Q: The target is a LysR family transcriptional regulator from Gammaproteobacteria, possibly a single domain of it: MRDDLNAIPVFVTVVESGNFASAAAILHVTRSAVGKTIARLEARLGVALFQRTTRRQLLTEEGEQFYLQCREALERIREAEETLPARQR

The starting nanobody, numbered sequentially along its chain, is: QVQLVESGGGLVQAGGSLRLSCAASGRTDSIIMVGWFRQAPGKERDIVAAIFSYADRTYYADSVKGRFTISRDNAKNTVYLQMNSLKPEDTAVYYCNANTLDRGSGSLSDSWGQGTQVTVSS

Predicted structure:
Amino acid sequence: MRDDLNAIPVFVTVVESGNFASAAAILHVTRSAVGKTIARLEARLGVALFQRTTRRQLLTEEGEQFYLQCREALERIREAEETLPARQR
Amino acid sequence: QVQLVESGGGLVQAGGSLRLSCAASGRTDSIIMVGWFRQAPGKERDIVAAIFSYADRTYYADSVKGRFTISRDNAKNTVYLQMNSLKPEDTAVYYCNANTLDRGSGSLSDSWGQGTQVTVSS
Repeated sequence: MRDDLNAIPVFVTVVESGNFASAAAILHVTRSAVGKTIARLEARLGVALFQRTTRRQLLTEEGEQFYLQCREALERIREAEETLPARQR
Repeated sequence: QVQLVESGGGLVQAGGSLRLSCAASGRTDSIIMVGWFRQAPGKERDIVAAIFSYADRTYYADSVKGRFTISRDNAKNTVYLQMNSLKPEDTAVYYCNANTLDRGSGSLSDSWGQGTQVTVSS
């Protein structure tokens, strides 16, 4: 069975909502699940995306670069979906 | 820095409508999310709706879904919350919140407006 939390949308949501709790609410999952997903992403990439400071979220240099690239990639995917034939309203 | 000014609150009868506005100024190009939160007396400040920087992605709390609509006018740097079919339970101070990314430093921060009172009478 594949774990179904896609790490990229989770990461982008954490950055944009400003904290793990808001991201969990938006994603309809637990704060713990968000945290585990981010930890697995950082392990897979071999870099930290957030600095390990207090409860305030501060991106590393790698985290900022990755966020900007991920946001661009998600927008390109969204644009591709919009070009597909779809039922008109 | 980003400054937020809310407007549009007031007193309205149950079943009525209001439109809240959140005008942003300053470094608006650093904004990555704008959200509406509300705080009723004795309660925590809860997210109501949000609009994100990529695509047309939005979020609504279950309690307002189908009744409230968040939208953005980029030319005016203004985010709106259209509130329809208002209930006494919607009575609260509504706050606009903008989350920003300070590029280069990686700092994530937020800005809050002063709040606007919405009162729904039965």

A: Every structure and effect described here comes from computational prediction rather than measurement.

Q: The first round combines Y54R, L101F and R103P. In the binder's CDR2, Tyr54 lies against target Val12, Glu16, Arg71 and Leu74, while in CDR3, Leu101 meets target Tyr67 and Arg103 meets target Leu68. What happens?

A: The modelled interface deteriorates sharply, so the starting design remains the reference. No reliable pose emerges. An arginine near target Arg71 or a proline stiffening CDR3 could be costly, but the substitutions cannot be judged separately.

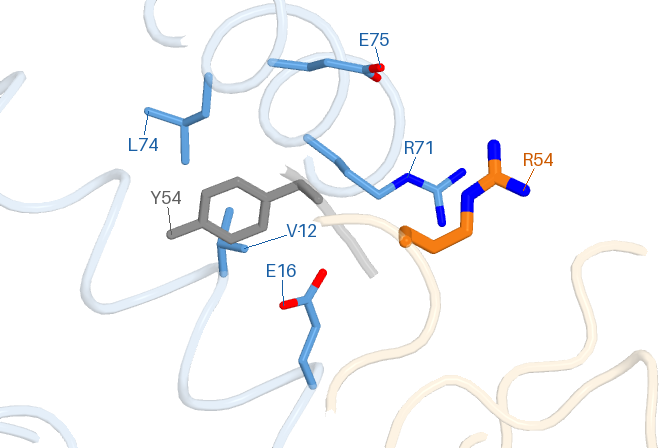
Y54R is shown by target Val12, Glu16, Arg71 and Leu74, with the old side chain gray, the new one orange and target residues blue. In every panel, a dashed line is a polar contact in that particular model; only those that persist from model to model count as bonds in the text.

Q: What about L101Y alone, at the binder leucine that rests on target Tyr67?

A: It is predicted to diminish binding and is dropped. The binder's placement becomes uncertain, so I can only infer that a rigid, hydroxyl-bearing ring fits here less well than leucine.

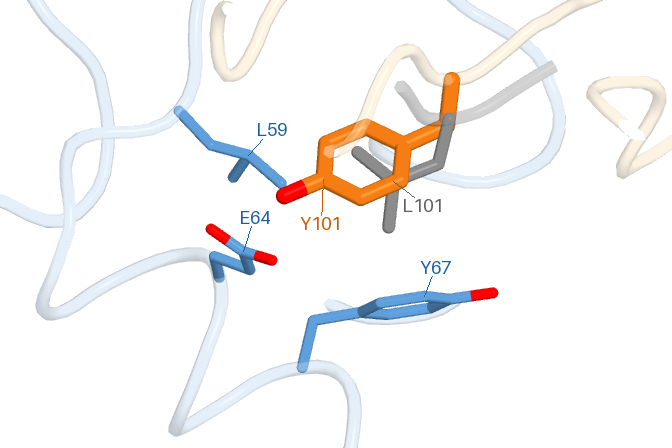
L101Y is shown with target Leu59, Glu64 and Tyr67.

Q: Binder Ser105, in CDR3, only grazes target Leu58, Leu59 and Glu64. How does S105D fare?

A: It underperforms in silico, and serine stays. There is no dependable pose to inspect, though a negative charge near Glu64 and the leucines is a plausible liability.

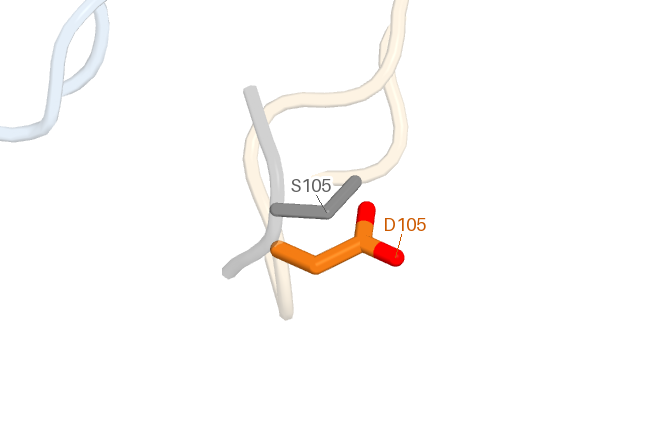
S105D is laid onto the earlier design's pose, with no target residue close enough to be drawn.

Q: Binder Asn99, also in CDR3, hydrogen-bonds to the backbone of target Glu16 and Ser17. What does N99F do?

A: It is expected to reduce affinity greatly and is discarded. The complex is not predicted with confidence, but a phenylalanine side chain cannot make those hydrogen bonds, which probably matters.

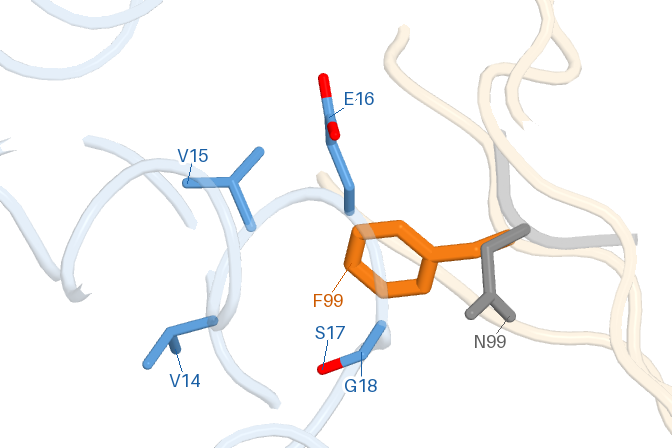
N99F is shown near target Val15, Glu16, Ser17 and Gly18.

Q: And S53Y, where the CDR2 serine hydrogen-bonds to target Glu16?

A: Predicted binding is about the same, and the reference stands. Tyr53 finds no consistent partner, while binder Tyr54 loses target Leu74 and binder Ala55 loses its packing against target Arg78. These contacts and the serine's hydrogen bond appear dispensable.

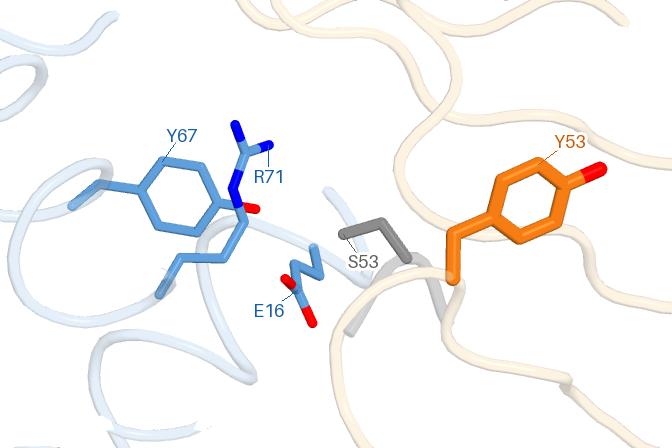
S53Y is shown with target Glu16, Tyr67 and Arg71.

Q: Next come L101F, S107N and L108F, all in CDR3. Leu101 touches target Tyr67, Ser107 brushes target Arg56 and Leu58, and Leu108 nestles against target Val15, Gln57 and Leu59. What is the result?

A: The combination underperforms badly in silico and is not kept. It has no trustworthy pose. Aromatic rings may crowd sites that suit leucine, although no single substitution can be blamed.

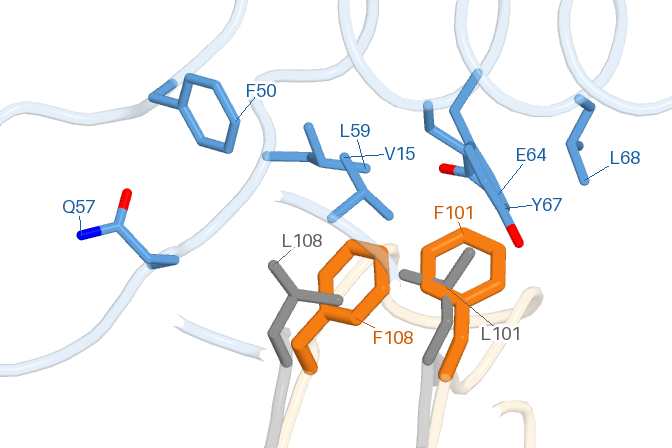
L108F and L101F are shown with target Val15, Phe50, Gln57, Leu59 and Tyr67.

Q: How about Y54V, shrinking the binder residue that lies against target Val12, Glu16, Arg71 and Leu74?

A: The modelled interface is essentially as good as before, and the reference keeps tyrosine. Valine reaches the same target residues, suggesting that a modest nonpolar side chain suffices here.

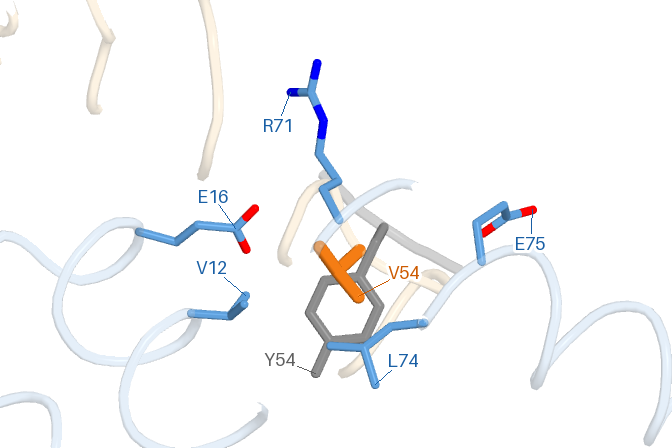
Y54V is shown with target Val12, Glu16, Arg71 and Leu74.

Q: Binder Phe52, in CDR2, sits against target Glu16 and Ile26. What comes of adding a hydroxyl with F52Y?

A: A large loss of affinity is predicted, so phenylalanine stays. With no settled pose the cause is unclear, but the site may lack room for the hydroxyl or a partner to satisfy it.

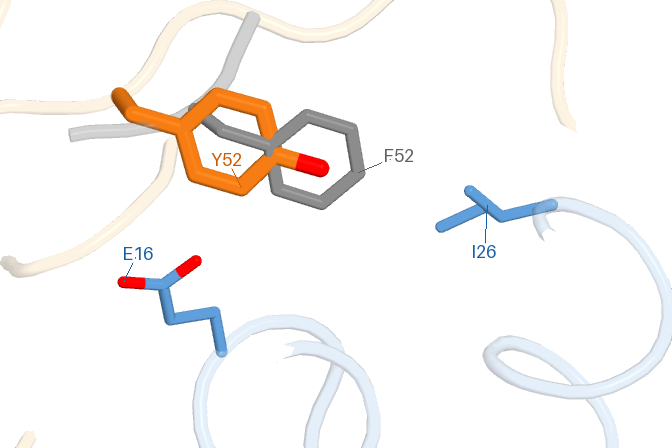
F52Y is shown with target Glu16 and Ile26.

Q: In CDR1, binder Ile32 contacts target Val15 and Glu16. What does I32M give?

A: It is predicted to boost binding, and the variant becomes the reference. Met32 keeps those contacts and also reaches target Tyr67, probably because it is longer and more flexible. That seems to outweigh losses in CDR2, where Ser53 gives up its hydrogen bond to target Glu16, Tyr54 leaves target Leu74, and Ala55 eases away from target Arg78.

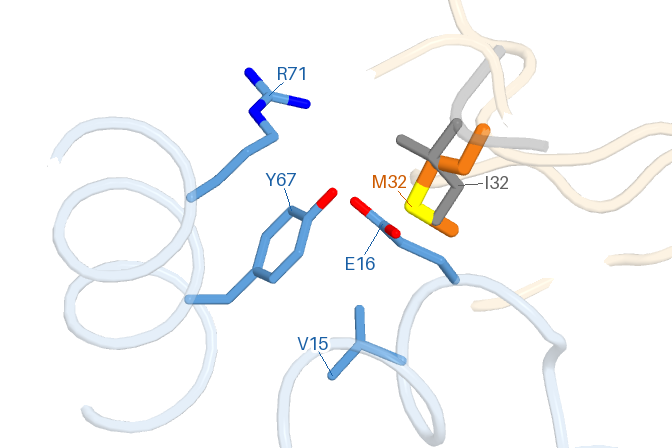
I32M is shown with target Val15, Glu16, Tyr67 and Arg71.

Q: Now take Y54N, G106Q and L108F together. Binder Tyr54 rests on target Arg71. The backbone of Gly106, in CDR3, hydrogen-bonds to target Glu64 and the Leu59 backbone. Leu108 contacts target Val15, Gln57 and Leu59, and pairs backbone to backbone with Gln57. How do they fare?

A: The modelled interface deteriorates severely, and the reference is unchanged. No convincing pose is found. Glycine may permit a close backbone approach that glutamine obstructs, but the other substitutions could contribute too.

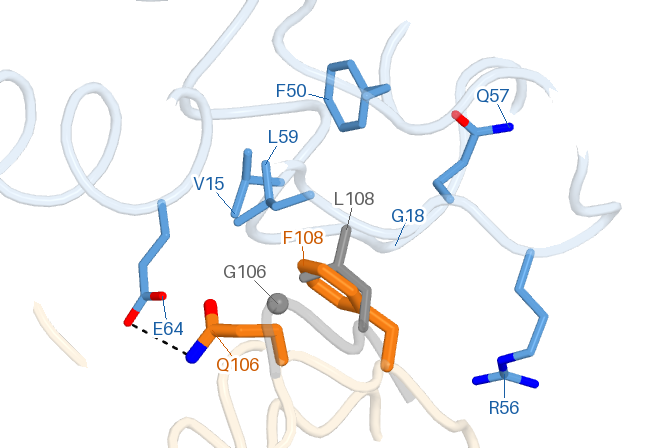
L108F and G106Q are shown with target Val15, Gln57, Leu59 and Glu64.

Q: Binder Arg57, in CDR2, hydrogen-bonds to target Thr13. What follows from reversing its charge with R57E?

A: This is expected to reduce affinity, so arginine is retained. Glu57 loses Thr13 and only skims target Arg78, and binder Leu108 loses its backbone bond to target Gln57. The opposite charge of Arg78 apparently does not make up for arginine's reach and hydrogen bonding.

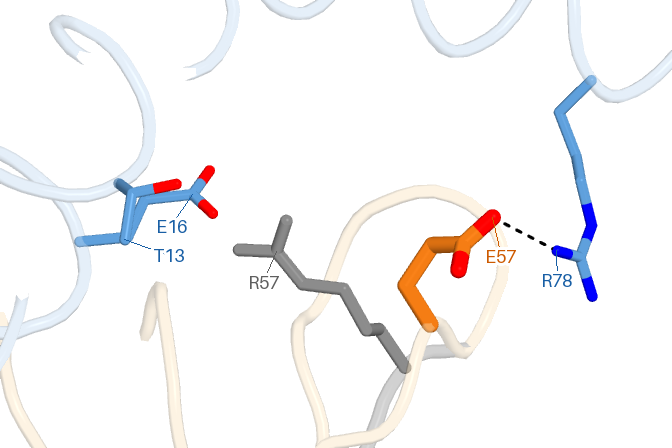
R57E is shown with target Thr13, Glu16 and Arg78.

Q: What about Y54S, G106F and L108E? Again, binder Tyr54 meets target Arg71, Gly106 bonds to target Leu59 and Glu64, and Leu108 lies against target Val15, Gln57 and Leu59.

A: They are predicted to diminish binding greatly and are set aside. Ser54 keeps Arg71 and hydrogen-bonds to target Glu16. Phe106 loses the glycine's hydrogen bonds and settles against target Val15, Gly18, Gln57 and Leu59, largely where Leu108 was, while Glu108 only brushes target Asn19. Binder Asn99 shifts its bonding from the target's Ser17 backbone to Val15 and Glu16. Filling the hydrophobic patch seems insufficient without the backbone pairing, though the individual effects are unresolved.

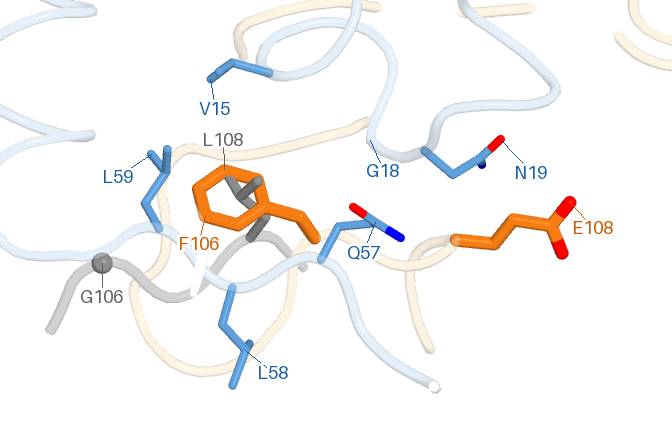
G106F and L108E are shown with the old binder laid onto the new pose, near target Val15, Gly18, Asn19, Gln57 and Leu59.

Q: Back at binder Phe52, against target Glu16 and Ile26, how does F52H do?

A: It underperforms in silico and is not adopted. His52 hydrogen-bonds to Glu16, as does binder Tyr54, but the Ile26 contact disappears. Binder Arg57 also loses target Thr13 and ends up near the like charge of target Arg78. Together with F52Y, this suggests the site prefers a wholly nonpolar ring.

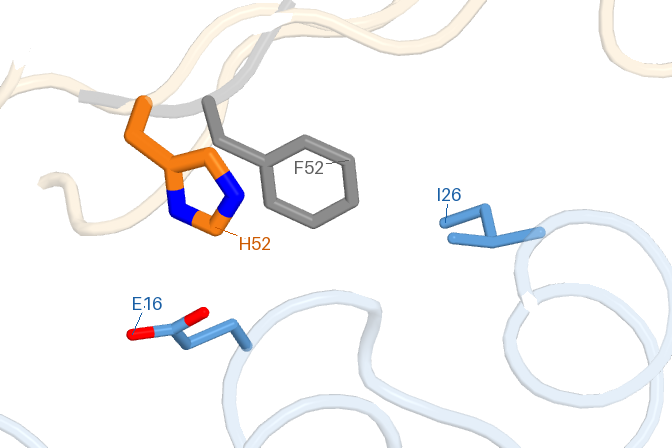
F52H is shown with target Glu16 and Ile26.

Q: Binder Asp102, in CDR3, has only glancing contact with target Glu64. What is the effect of D102E?

A: The modelled interface improves, and this becomes the reference. Glu102 has the same charge and the same marginal contact, so the contacts do not explain the gain.

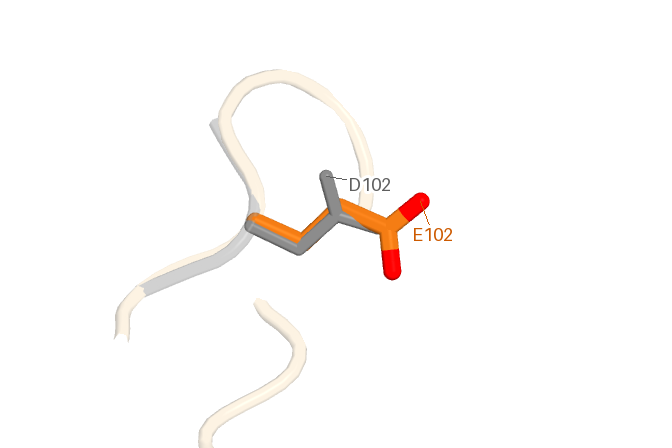
D102E is shown, with no target residue close enough to be drawn.

Q: The next round has A55S, S107E and D110S. Binder Ala55 grazes target Arg78, Ser107 now hydrogen-bonds to target Arg56, and Asp110, in CDR3, has no consistent partner. What happens?

A: Together they are expected to enhance affinity, and all are carried into the new reference. Ser55 still only grazes Arg78, and Ser110 stays clear of the target. Glu107 trades the hydrogen bond for contact with target Leu58, and binder Asn99 gains a bond to the target's Glu16 backbone. Glutamate's longer side chain may help beside Leu58, but the credit belongs to the set.

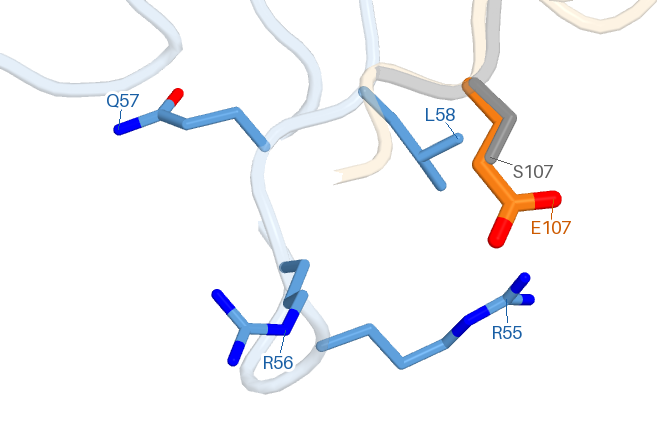
S107E is shown with target Arg55, Arg56, Gln57 and Leu58.

Q: And M32I, S53A and T58I? Binder Met32 touches target Val15, Glu16 and Tyr67, whereas Ser53 and Thr58, in CDR2, make no lasting contact.

A: The variant underperforms the reference in silico and is dropped. Ile32 no longer reaches Tyr67, and Ala53 and Ile58 find no partners. Binder Phe52 also loses target Ile26, and Asn99 no longer rests against target Ser17. Undoing the methionine is a likely cause, given the earlier I32M result, but it is not isolated here.

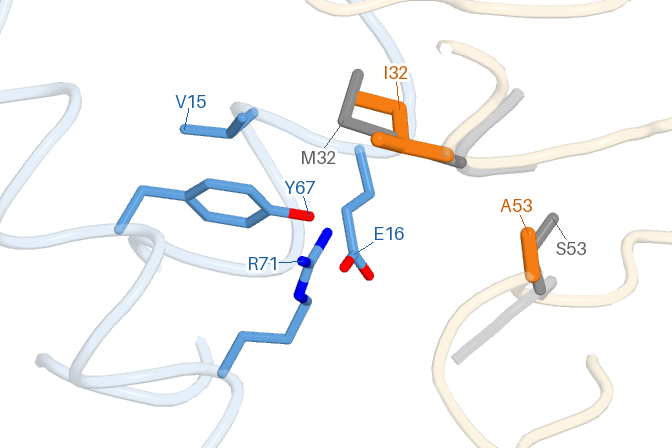
M32I and S53A are shown with target Val15, Glu16, Tyr67 and Arg71.

Q: What does N99F do in this reference, where binder Asn99 bonds to the backbone of target Glu16 and Ser17 and rests against Ser17?

A: Again the modelled interface deteriorates sharply, and asparagine stays. Phe99 lies against target Ser17 and Gly18 without the hydrogen bonds. Binder Met33 swaps target Glu16 for Ile26, Met32 loses target Val15, and Gly106 loses its bond to target Glu64. The small amide probably helps hold the surrounding loops in position.

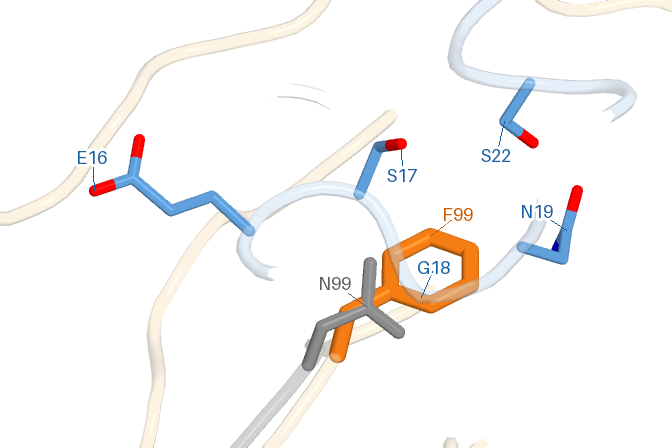
N99F is shown with target Glu16, Ser17, Gly18 and Asn19.

Q: How does S53A fare alone, given that binder Ser53 has no regular target contact?

A: Predicted binding hardly changes, and the reference stands. Ala53 likewise makes no contact, though binder Ser55 settles against target Arg78. This suggests that the previous combination containing S53A suffered from M32I, T58I or both.

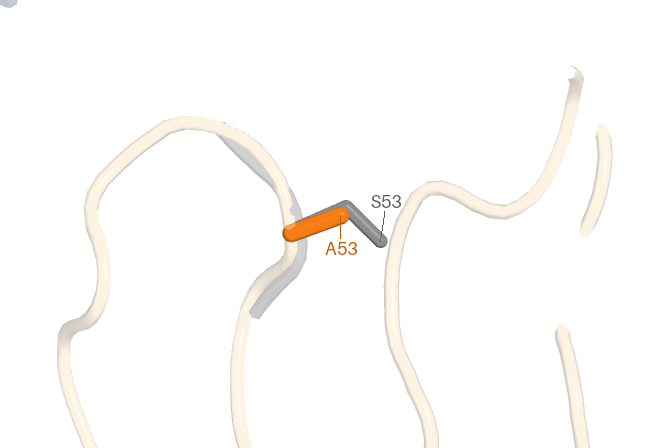
S53A is shown, with no target residue close enough to be drawn.

Q: Which design comes out best overall?

A: The one carrying I32M, A55S, D102E, S107E and D110S. It far outperforms the starting design in silico, and its interface is predicted with confidence. Its sequence is: QVQLVESGGGLVQAGGSLRLSCAASGRTDSIMMVGWFRQAPGKERDIVAAIFSYSDRTYYADSVKGRFTISRDNAKNTVYLQMNSLKPEDTAVYYCNANTLERGSGELSSSWGQGTQVTVSS

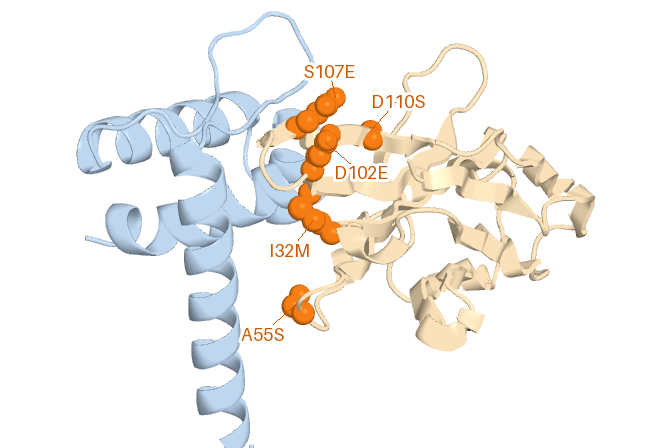
The final complex is shown with the target pale blue, the binder pale orange and side chains that differ from the start as orange spheres.

Q: What does this target want from a binder?

A: The predictions favor nonpolar contact combined with well-placed hydrogen bonds around target Val15, Glu16 and Ser17. Binder position 32 suits a long, flexible methionine that reaches target Tyr67, with Met33 alongside. Position 99 suits asparagine, bonding to the target backbone. Position 52 prefers phenylalanine against target Ile26, which binder Tyr59 and framework Ile47 also touch, and position 57 prefers arginine reaching target Thr13.

In CDR3, the favored design has Leu101 on target Tyr67, Arg103 in a salt bridge with target Glu64, and the backbones of Gly104 and Gly106 bonding to that same glutamate. Gly106 and Leu108 pair with the target backbone at Leu59 and Gln57, while the Leu108 side chain covers target Val15 and Leu59. Glutamate is favored at 102 for unclear reasons, and at 107 only as part of a set. Binder position 53 is tolerant, and 54 accepts valine.

The predictions argue against polar rings at binder position 52, phenylalanine at 99, tyrosine at 101, glutamate at 57 and aspartate at 105. Replacing Gly106 or Leu108 also looks risky, although that evidence comes only from combined substitutions.